Mutating a minibinder against a Burkholderia DUF4259 protein

The target was a DUF4259 domain-containing protein from Burkholderia.

Target sequence: MGAWGFEPWGNDESVSWFAKFIKSCNLTMVKDSFDNFNEADEVKYEQIRAACYILQFLAKPYIWQQDEKNGDAKKLLERGVEILGNMINPPNSKWTFLEMWDSEDGIIGSVESQIFELKKCLSEWKA

Starting binder: NRRERLKKFMEKIDKIFKEYSKKFDAVLNADGELSDEEKNELAQKLLKAALKKVKKVSEEMEKQ

In silico complex, binder last:
Amino acid sequence: MGAWGFEPWGNDESVSWFAKFIKSCNLTMVKDSFDNFNEADEVKYEQIRAACYILQFLAKPYIWQQDEKNGDAKKLLERGVEILGNMINPPNSKWTFLEMWDSEDGIIGSVESQIFELKKCLSEWKA
Amino acid sequence: NRRERLKKFMEKIDKIFKEYSKKFDAVLNADGELSDEEKNELAQKLLKAALKKVKKVSEEMEKQ
């Protein structure tokens, strides 16, 4: 895995995801990334981290409806918190995110920061 | 090199989103000063401005 930083954009997989997203600004791509997530596919971990980075800025009241009618930002935020949480607290041995990063404290802290930002977004939505 | 260019590109994008996020939070938390309709209008304006900056940075990246 080509990585140079612990940020959600500090690796080749997430940057490739961002390059595609920015060309279209297509929020369906975010939803599709969650729908296609599979913990057995290590590429999917960094794709989800990239999608969650976008969510922290765009899955907000007044904003999310711009590009997608009837989108459910709360469900995506909840799913992101769940997946990111399982990455750093694996429920079983199929979750290999920590092994991929050699359990470095830097990556754990980065994921924890992403979880915090998604939970902040959740608190901004009513009910 | 290509990796260095992509890193600088994403650093610029991150800065744009963080600036947008700070302004958006101020709008969201303007309790008693802005109606929901006014918050919606300002939030959409902020997002449009941020996406315009992102598009410009993306176009500059593609021109090299």

All structures and effects described here were predicted by computation, and none was measured in an experiment.

The first step introduced L28E and N40R into the starting binder, which served as the template, and the predicted complex was far weaker. L28, in the binder's first helix, had rested against target Y62 and E124, while N40, in the second helix, also touched Y62. A glutamate beside E124 might be repelled, but the variant could not be placed reliably on the target, so neither mutation's role could be established.

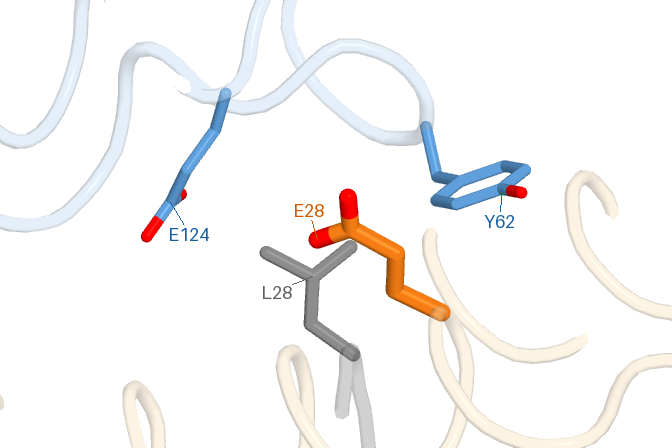
L28E near target Y62 and E124, with the old side chain in gray, the new one in orange and target residues in blue. Throughout, dashed lines are the polar contacts of just the one model drawn; the discussion ignores those that don't recur across predictions.

The variant carrying D14K, F24Y, A43E and L47I was predicted to be a much weaker binder. In the template's first helix, D14 touched target W9 and hydrogen-bonded to Y53, and F24 met K60 and I63. In the second, L47 lay against target I63, which A43 grazed. No dependable binding mode emerged. Reversing the charge at 14 or adding polar groups near I63 could each have been costly.

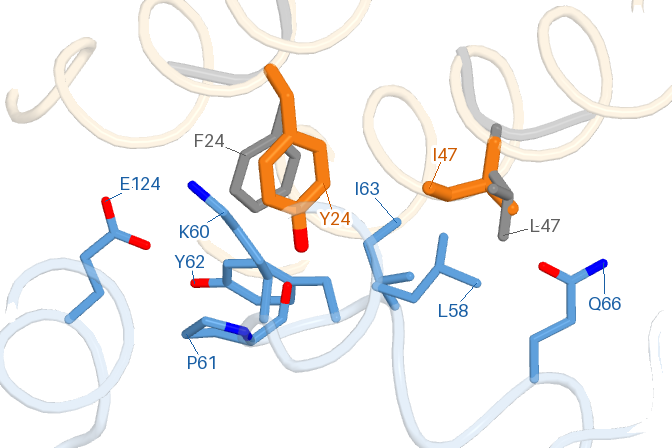
L47I and F24Y, overlaid on the template's pose, near target L58, K60, Y62 and I63.

With R3K and Y20M, both in the first helix, predicted binding deteriorated sharply. R3 had contacted target W4 and formed a salt bridge with D12, while Y20 lay against target F57 and hydrogen-bonded to its backbone. Lysine keeps the charge but lacks arginine's broad guanidinium group, and methionine has neither ring nor hydroxyl. The variant's position was too uncertain to show which loss mattered.

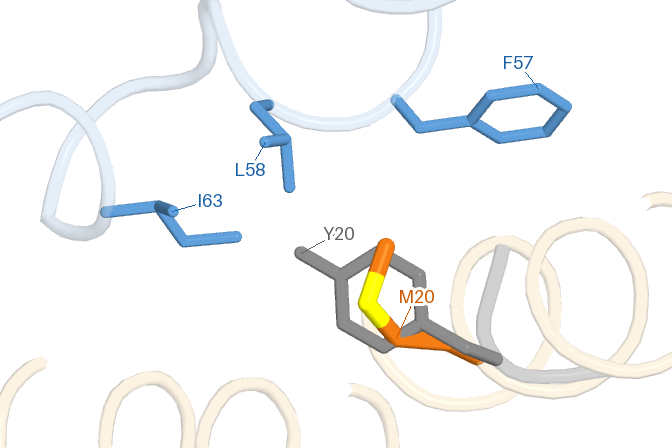
Y20M beside target F57, L58 and I63.

With A43G and A49D in the second helix, the binder was expected to track the template closely. A43 had only brushed target Y62 and I63, G43 still brushed I63, and position 49 made no lasting contact in either form. Their peripheral placement probably explained the tolerance. Elsewhere, a hydrogen bond to the target's Y62 backbone passed from binder Q44 to N40. The starting binder remained the template.

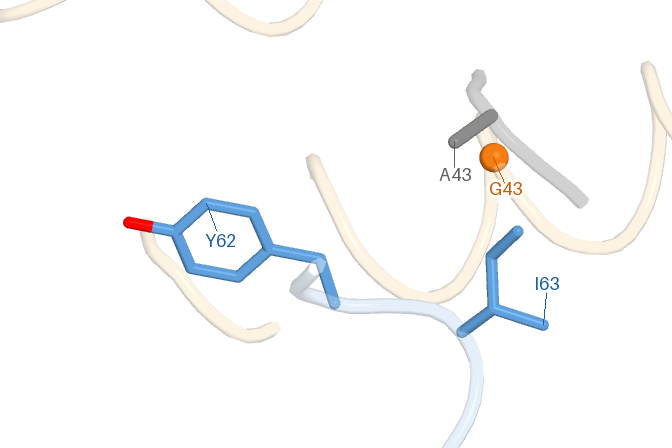
A43G next to target Y62 and I63.

The effect of F17L and Y20E was computed to be strongly unfavorable for binding. F17, midway along the first helix, had nestled among target Y53, I54 and F57. Leucine offers less surface to such a patch, and glutamate at 20 would bring a charge close to F57. Both explanations were inferences, since the variant found no well-defined position on the target.

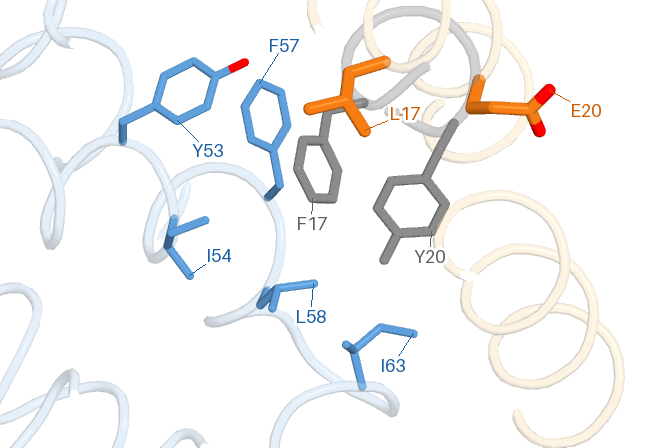
F17L and Y20E, overlaid on the template's pose, near target Y53, I54, F57 and L58.

When K18L, D25E, A43G and L51M were introduced, the modelled complex was weaker. In the first helix, L18 preserved the contact with target F57, but E25 lost the salt bridges that D25 had made with target K60 and K120. In the second, M51 sat more fully against target C25, while the hydrogen bonds from binder D36 and Q44 to target Y62 disappeared and N40 gained one. A43G had been tolerated in another pairing, so the lost salt bridges were a plausible, though unproven, cause.

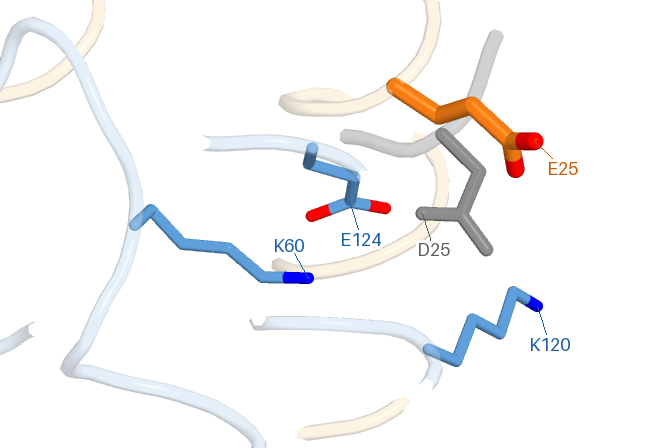
D25E among target K60, K120 and E124.

The variant with N40Y and M61Y, both in the second helix, was predicted to be a stronger binder. Y40 kept the contact with target Y62 and added a hydrogen bond to Q66. Tyrosine seemed suited to this loop, offering a ring to an aromatic neighbor and a hydroxyl to a polar one. Position 61 had no persistent target contact before or after, although its contribution could not be excluded. This variant became the template.

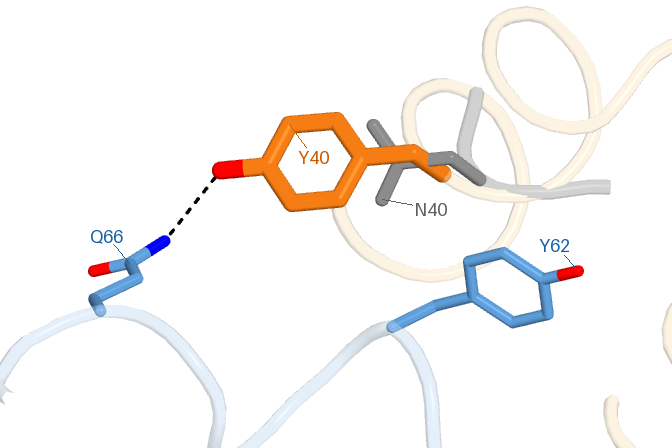
N40Y with target Y62 and Q66.

For R2S, D14T, Y20M and A43R, predicted binding fell steeply. R2, at the start of the first helix, had only skimmed target D12. The shorter, uncharged threonine at 14 might have failed to hold target Y53, methionine again removed the hydroxyl at 20, and arginine put a bulky charge near target Y62 and I63. Without a trustworthy model of the complex, these possibilities could not be separated.

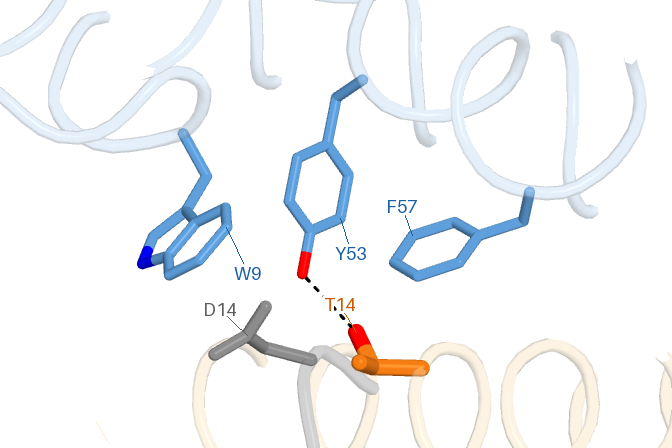
D14T near target W9, Y53 and F57.

With L28R and L51F included, the binder was expected to outbind the template. L28 had touched target P61, Y62 and E124. R28 gave up Y62 but formed salt bridges with E68 and E124 and a hydrogen bond to the E124 backbone. L51 had scarcely reached target C25, whereas F51 lay against both C25 and F21. Charge pairing and fuller hydrophobic contact could both have helped. Elsewhere, binder F17 and F24 reached target L58 and binder D31 paired with target K126, while R3 lost its salt bridge and Y20 left target F57. Both mutations were carried forward.

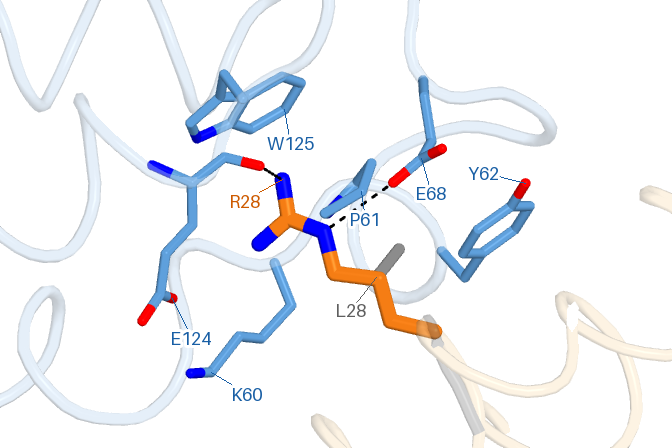
L28R, with the previous binder overlaid on the new pose, near target P61, Y62, E68 and E124.

The pair R28A and L47S was computed to be highly unfavorable for binding. Alanine could make none of R28's salt bridges, and serine put a small polar group where L47, in the second helix, now met target L27 and L58. Either loss might explain why no credible arrangement of the complex was found.

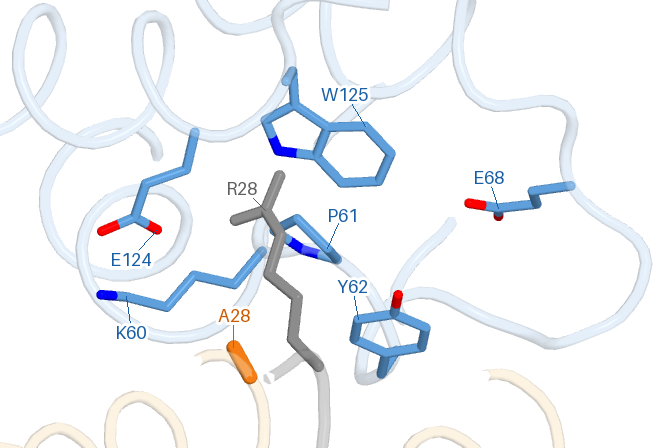
R28A near target P61, E68 and E124.

When F17I and K39P were introduced, the predicted complex was much weaker. F17 had been lying against target I54, F57 and L58, and K39 against target Y62. Isoleucine, like leucine earlier, lacks the broad ring, while proline could disturb the beginning of the second helix. The variant's placement was unreliable, leaving both explanations open.

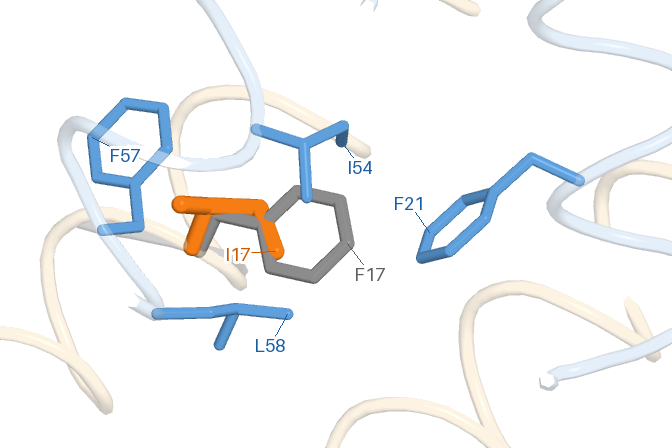
F17I, overlaid on the template's pose, among target F21, I54, F57 and L58.

The variant with F17E and F51Y was modelled as a far weaker binder, with no clear way of sitting on the target. Glutamate at 17 would place a charge in a hydrophobic patch, and tyrosine at 51 would add a hydroxyl near target F21 and C25. Burying either group without a partner is generally costly, but the tyrosine was never assessed apart from the drastic change at 17.

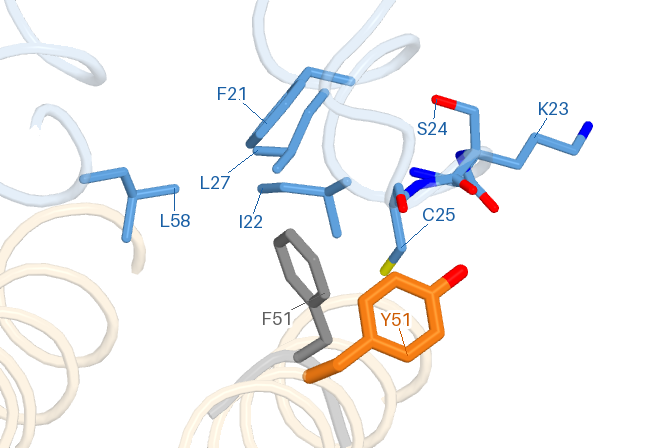
F51Y, overlaid on the template's pose, near target F21, C25 and L27.

With D31L and L47Y, predicted binding deteriorated. D31, in the loop between the binder's helices, had formed a salt bridge with target K126, and L31 made no lasting contact. Y47 retained target L58 but exchanged L27 for I63. Binder F17 and F24 both lost touch with target L58, suggesting that the larger ring may have unsettled its neighbors, although the missing salt bridge could also have contributed.

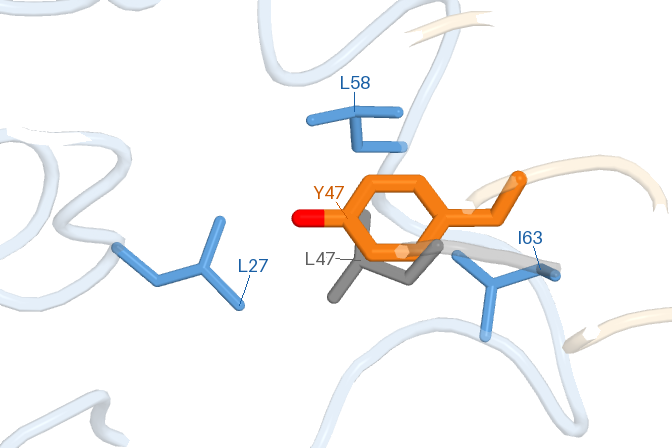
L47Y beside target L27, L58 and I63.

With S21G and L47A, the binder was expected to fall far short of the template. S21, in the first helix, had touched target F57, and L47 had reached target L27 and L58. Neither smaller replacement held any consistent contact, and glycine may also have loosened the helix. A new salt bridge between binder E62 and target K23 evidently did not compensate.

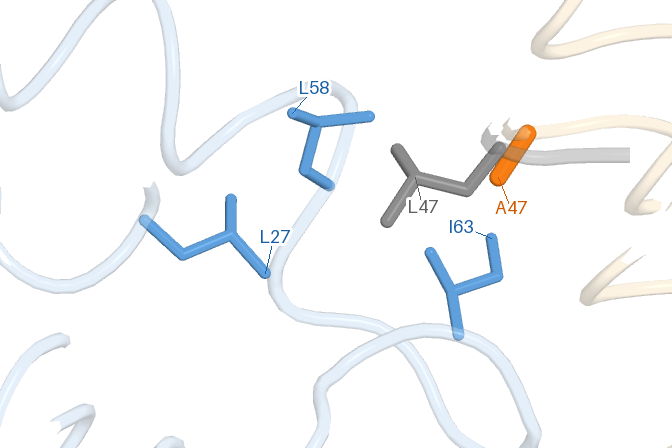
L47A near target L27, L58 and I63.

The effect of S21I and F51I was computed to be unfavorable for binding. I21 still touched target F57, but I51 kept only C25 and lost F21. Like leucine and methionine at this position, isoleucine apparently could not match the ring's reach. Binder F17 and F24 also lost target L58, and D25 lost its salt bridge with target K60, so the cost could not be assigned to position 51 alone.

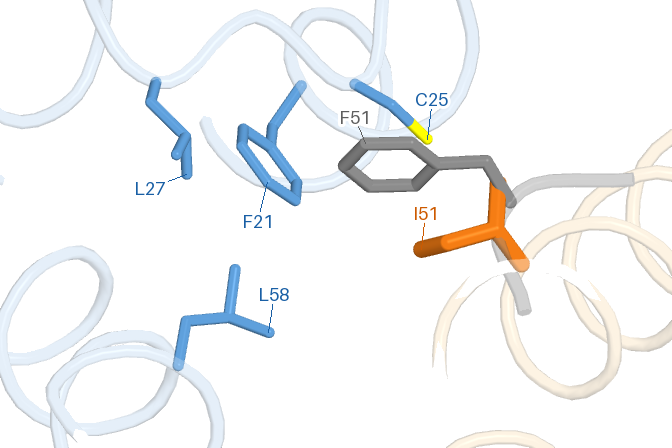
F51I near target F21, C25, L27 and L58.

When L6R, A50L, V54A and S58L were introduced, the predicted complex was tighter. R6, early in the first helix, kept leucine's contacts with target W4 and V15 and added a salt bridge with D12. In the second helix, L58 settled against target A19, I22 and K23, where serine had only grazed I22. A54 still touched target I22, and L50 came lightly into contact with target L58. Binder R28 lost its salt bridge with target E68. The new charge pair and broader hydrophobic coverage were likely contributors, though no mutation was isolated. All four were kept.

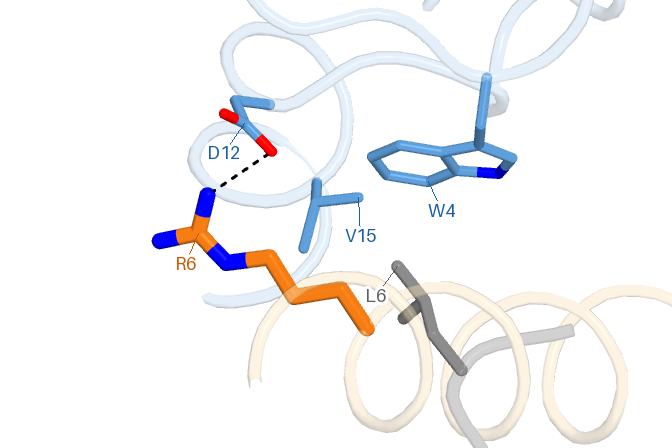
L6R with target W4, D12 and V15.

This variant was the best design overall and was predicted to bind far better than the starting binder, with a confidently modelled interface. It carried L6R, L28R, N40Y, A50L, L51F, V54A, S58L and M61Y.

Final binder: NRRERRKKFMEKIDKIFKEYSKKFDAVRNADGELSDEEKYELAQKLLKALFKKAKKVLEEYEKQ

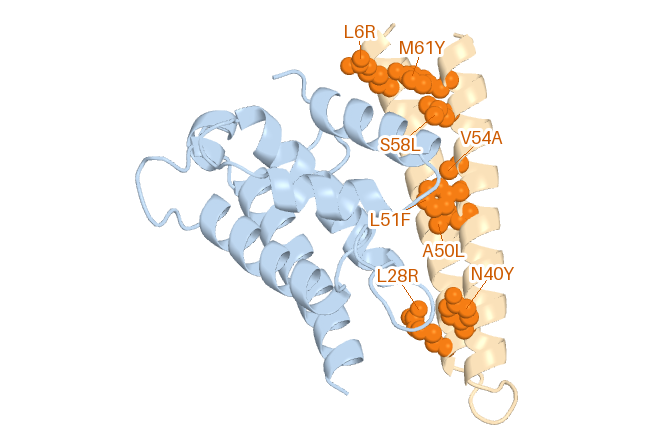
The final complex, with the target in pale blue, the binder in pale orange and side chains that differ from the start as orange spheres.

The predictions favored a hydrophobic core with polar contacts at its edges, although every step combined mutations and individual preferences remained inferences. The core used phenylalanine at binder position 17 against target Y53, I54 and F57, phenylalanine at 24 and leucine at 47 against target L58, and phenylalanine at 51 against target F21, I22 and C25. Binder M10, I13 and L58 extended the nonpolar surface across target W9, F18, A19 and I22.

At the edges, the favored residues were arginine at 6 for target D12, aspartate at 14 for target Y53, and tyrosine at 40 for target Y62 and Q65, supported by hydrogen bonds from binder D36 and Q44. Arginine at 28 was less clear-cut, since in the final model it lay beside the like charge of target K60 and had no salt bridge. Position 49 tolerated aspartate, and 43 tolerated glycine. The predictions argued against removing the ring at 17, changing the size or shape of L47, replacing F51 or D14, and bringing charged or polar groups into the hydrophobic core.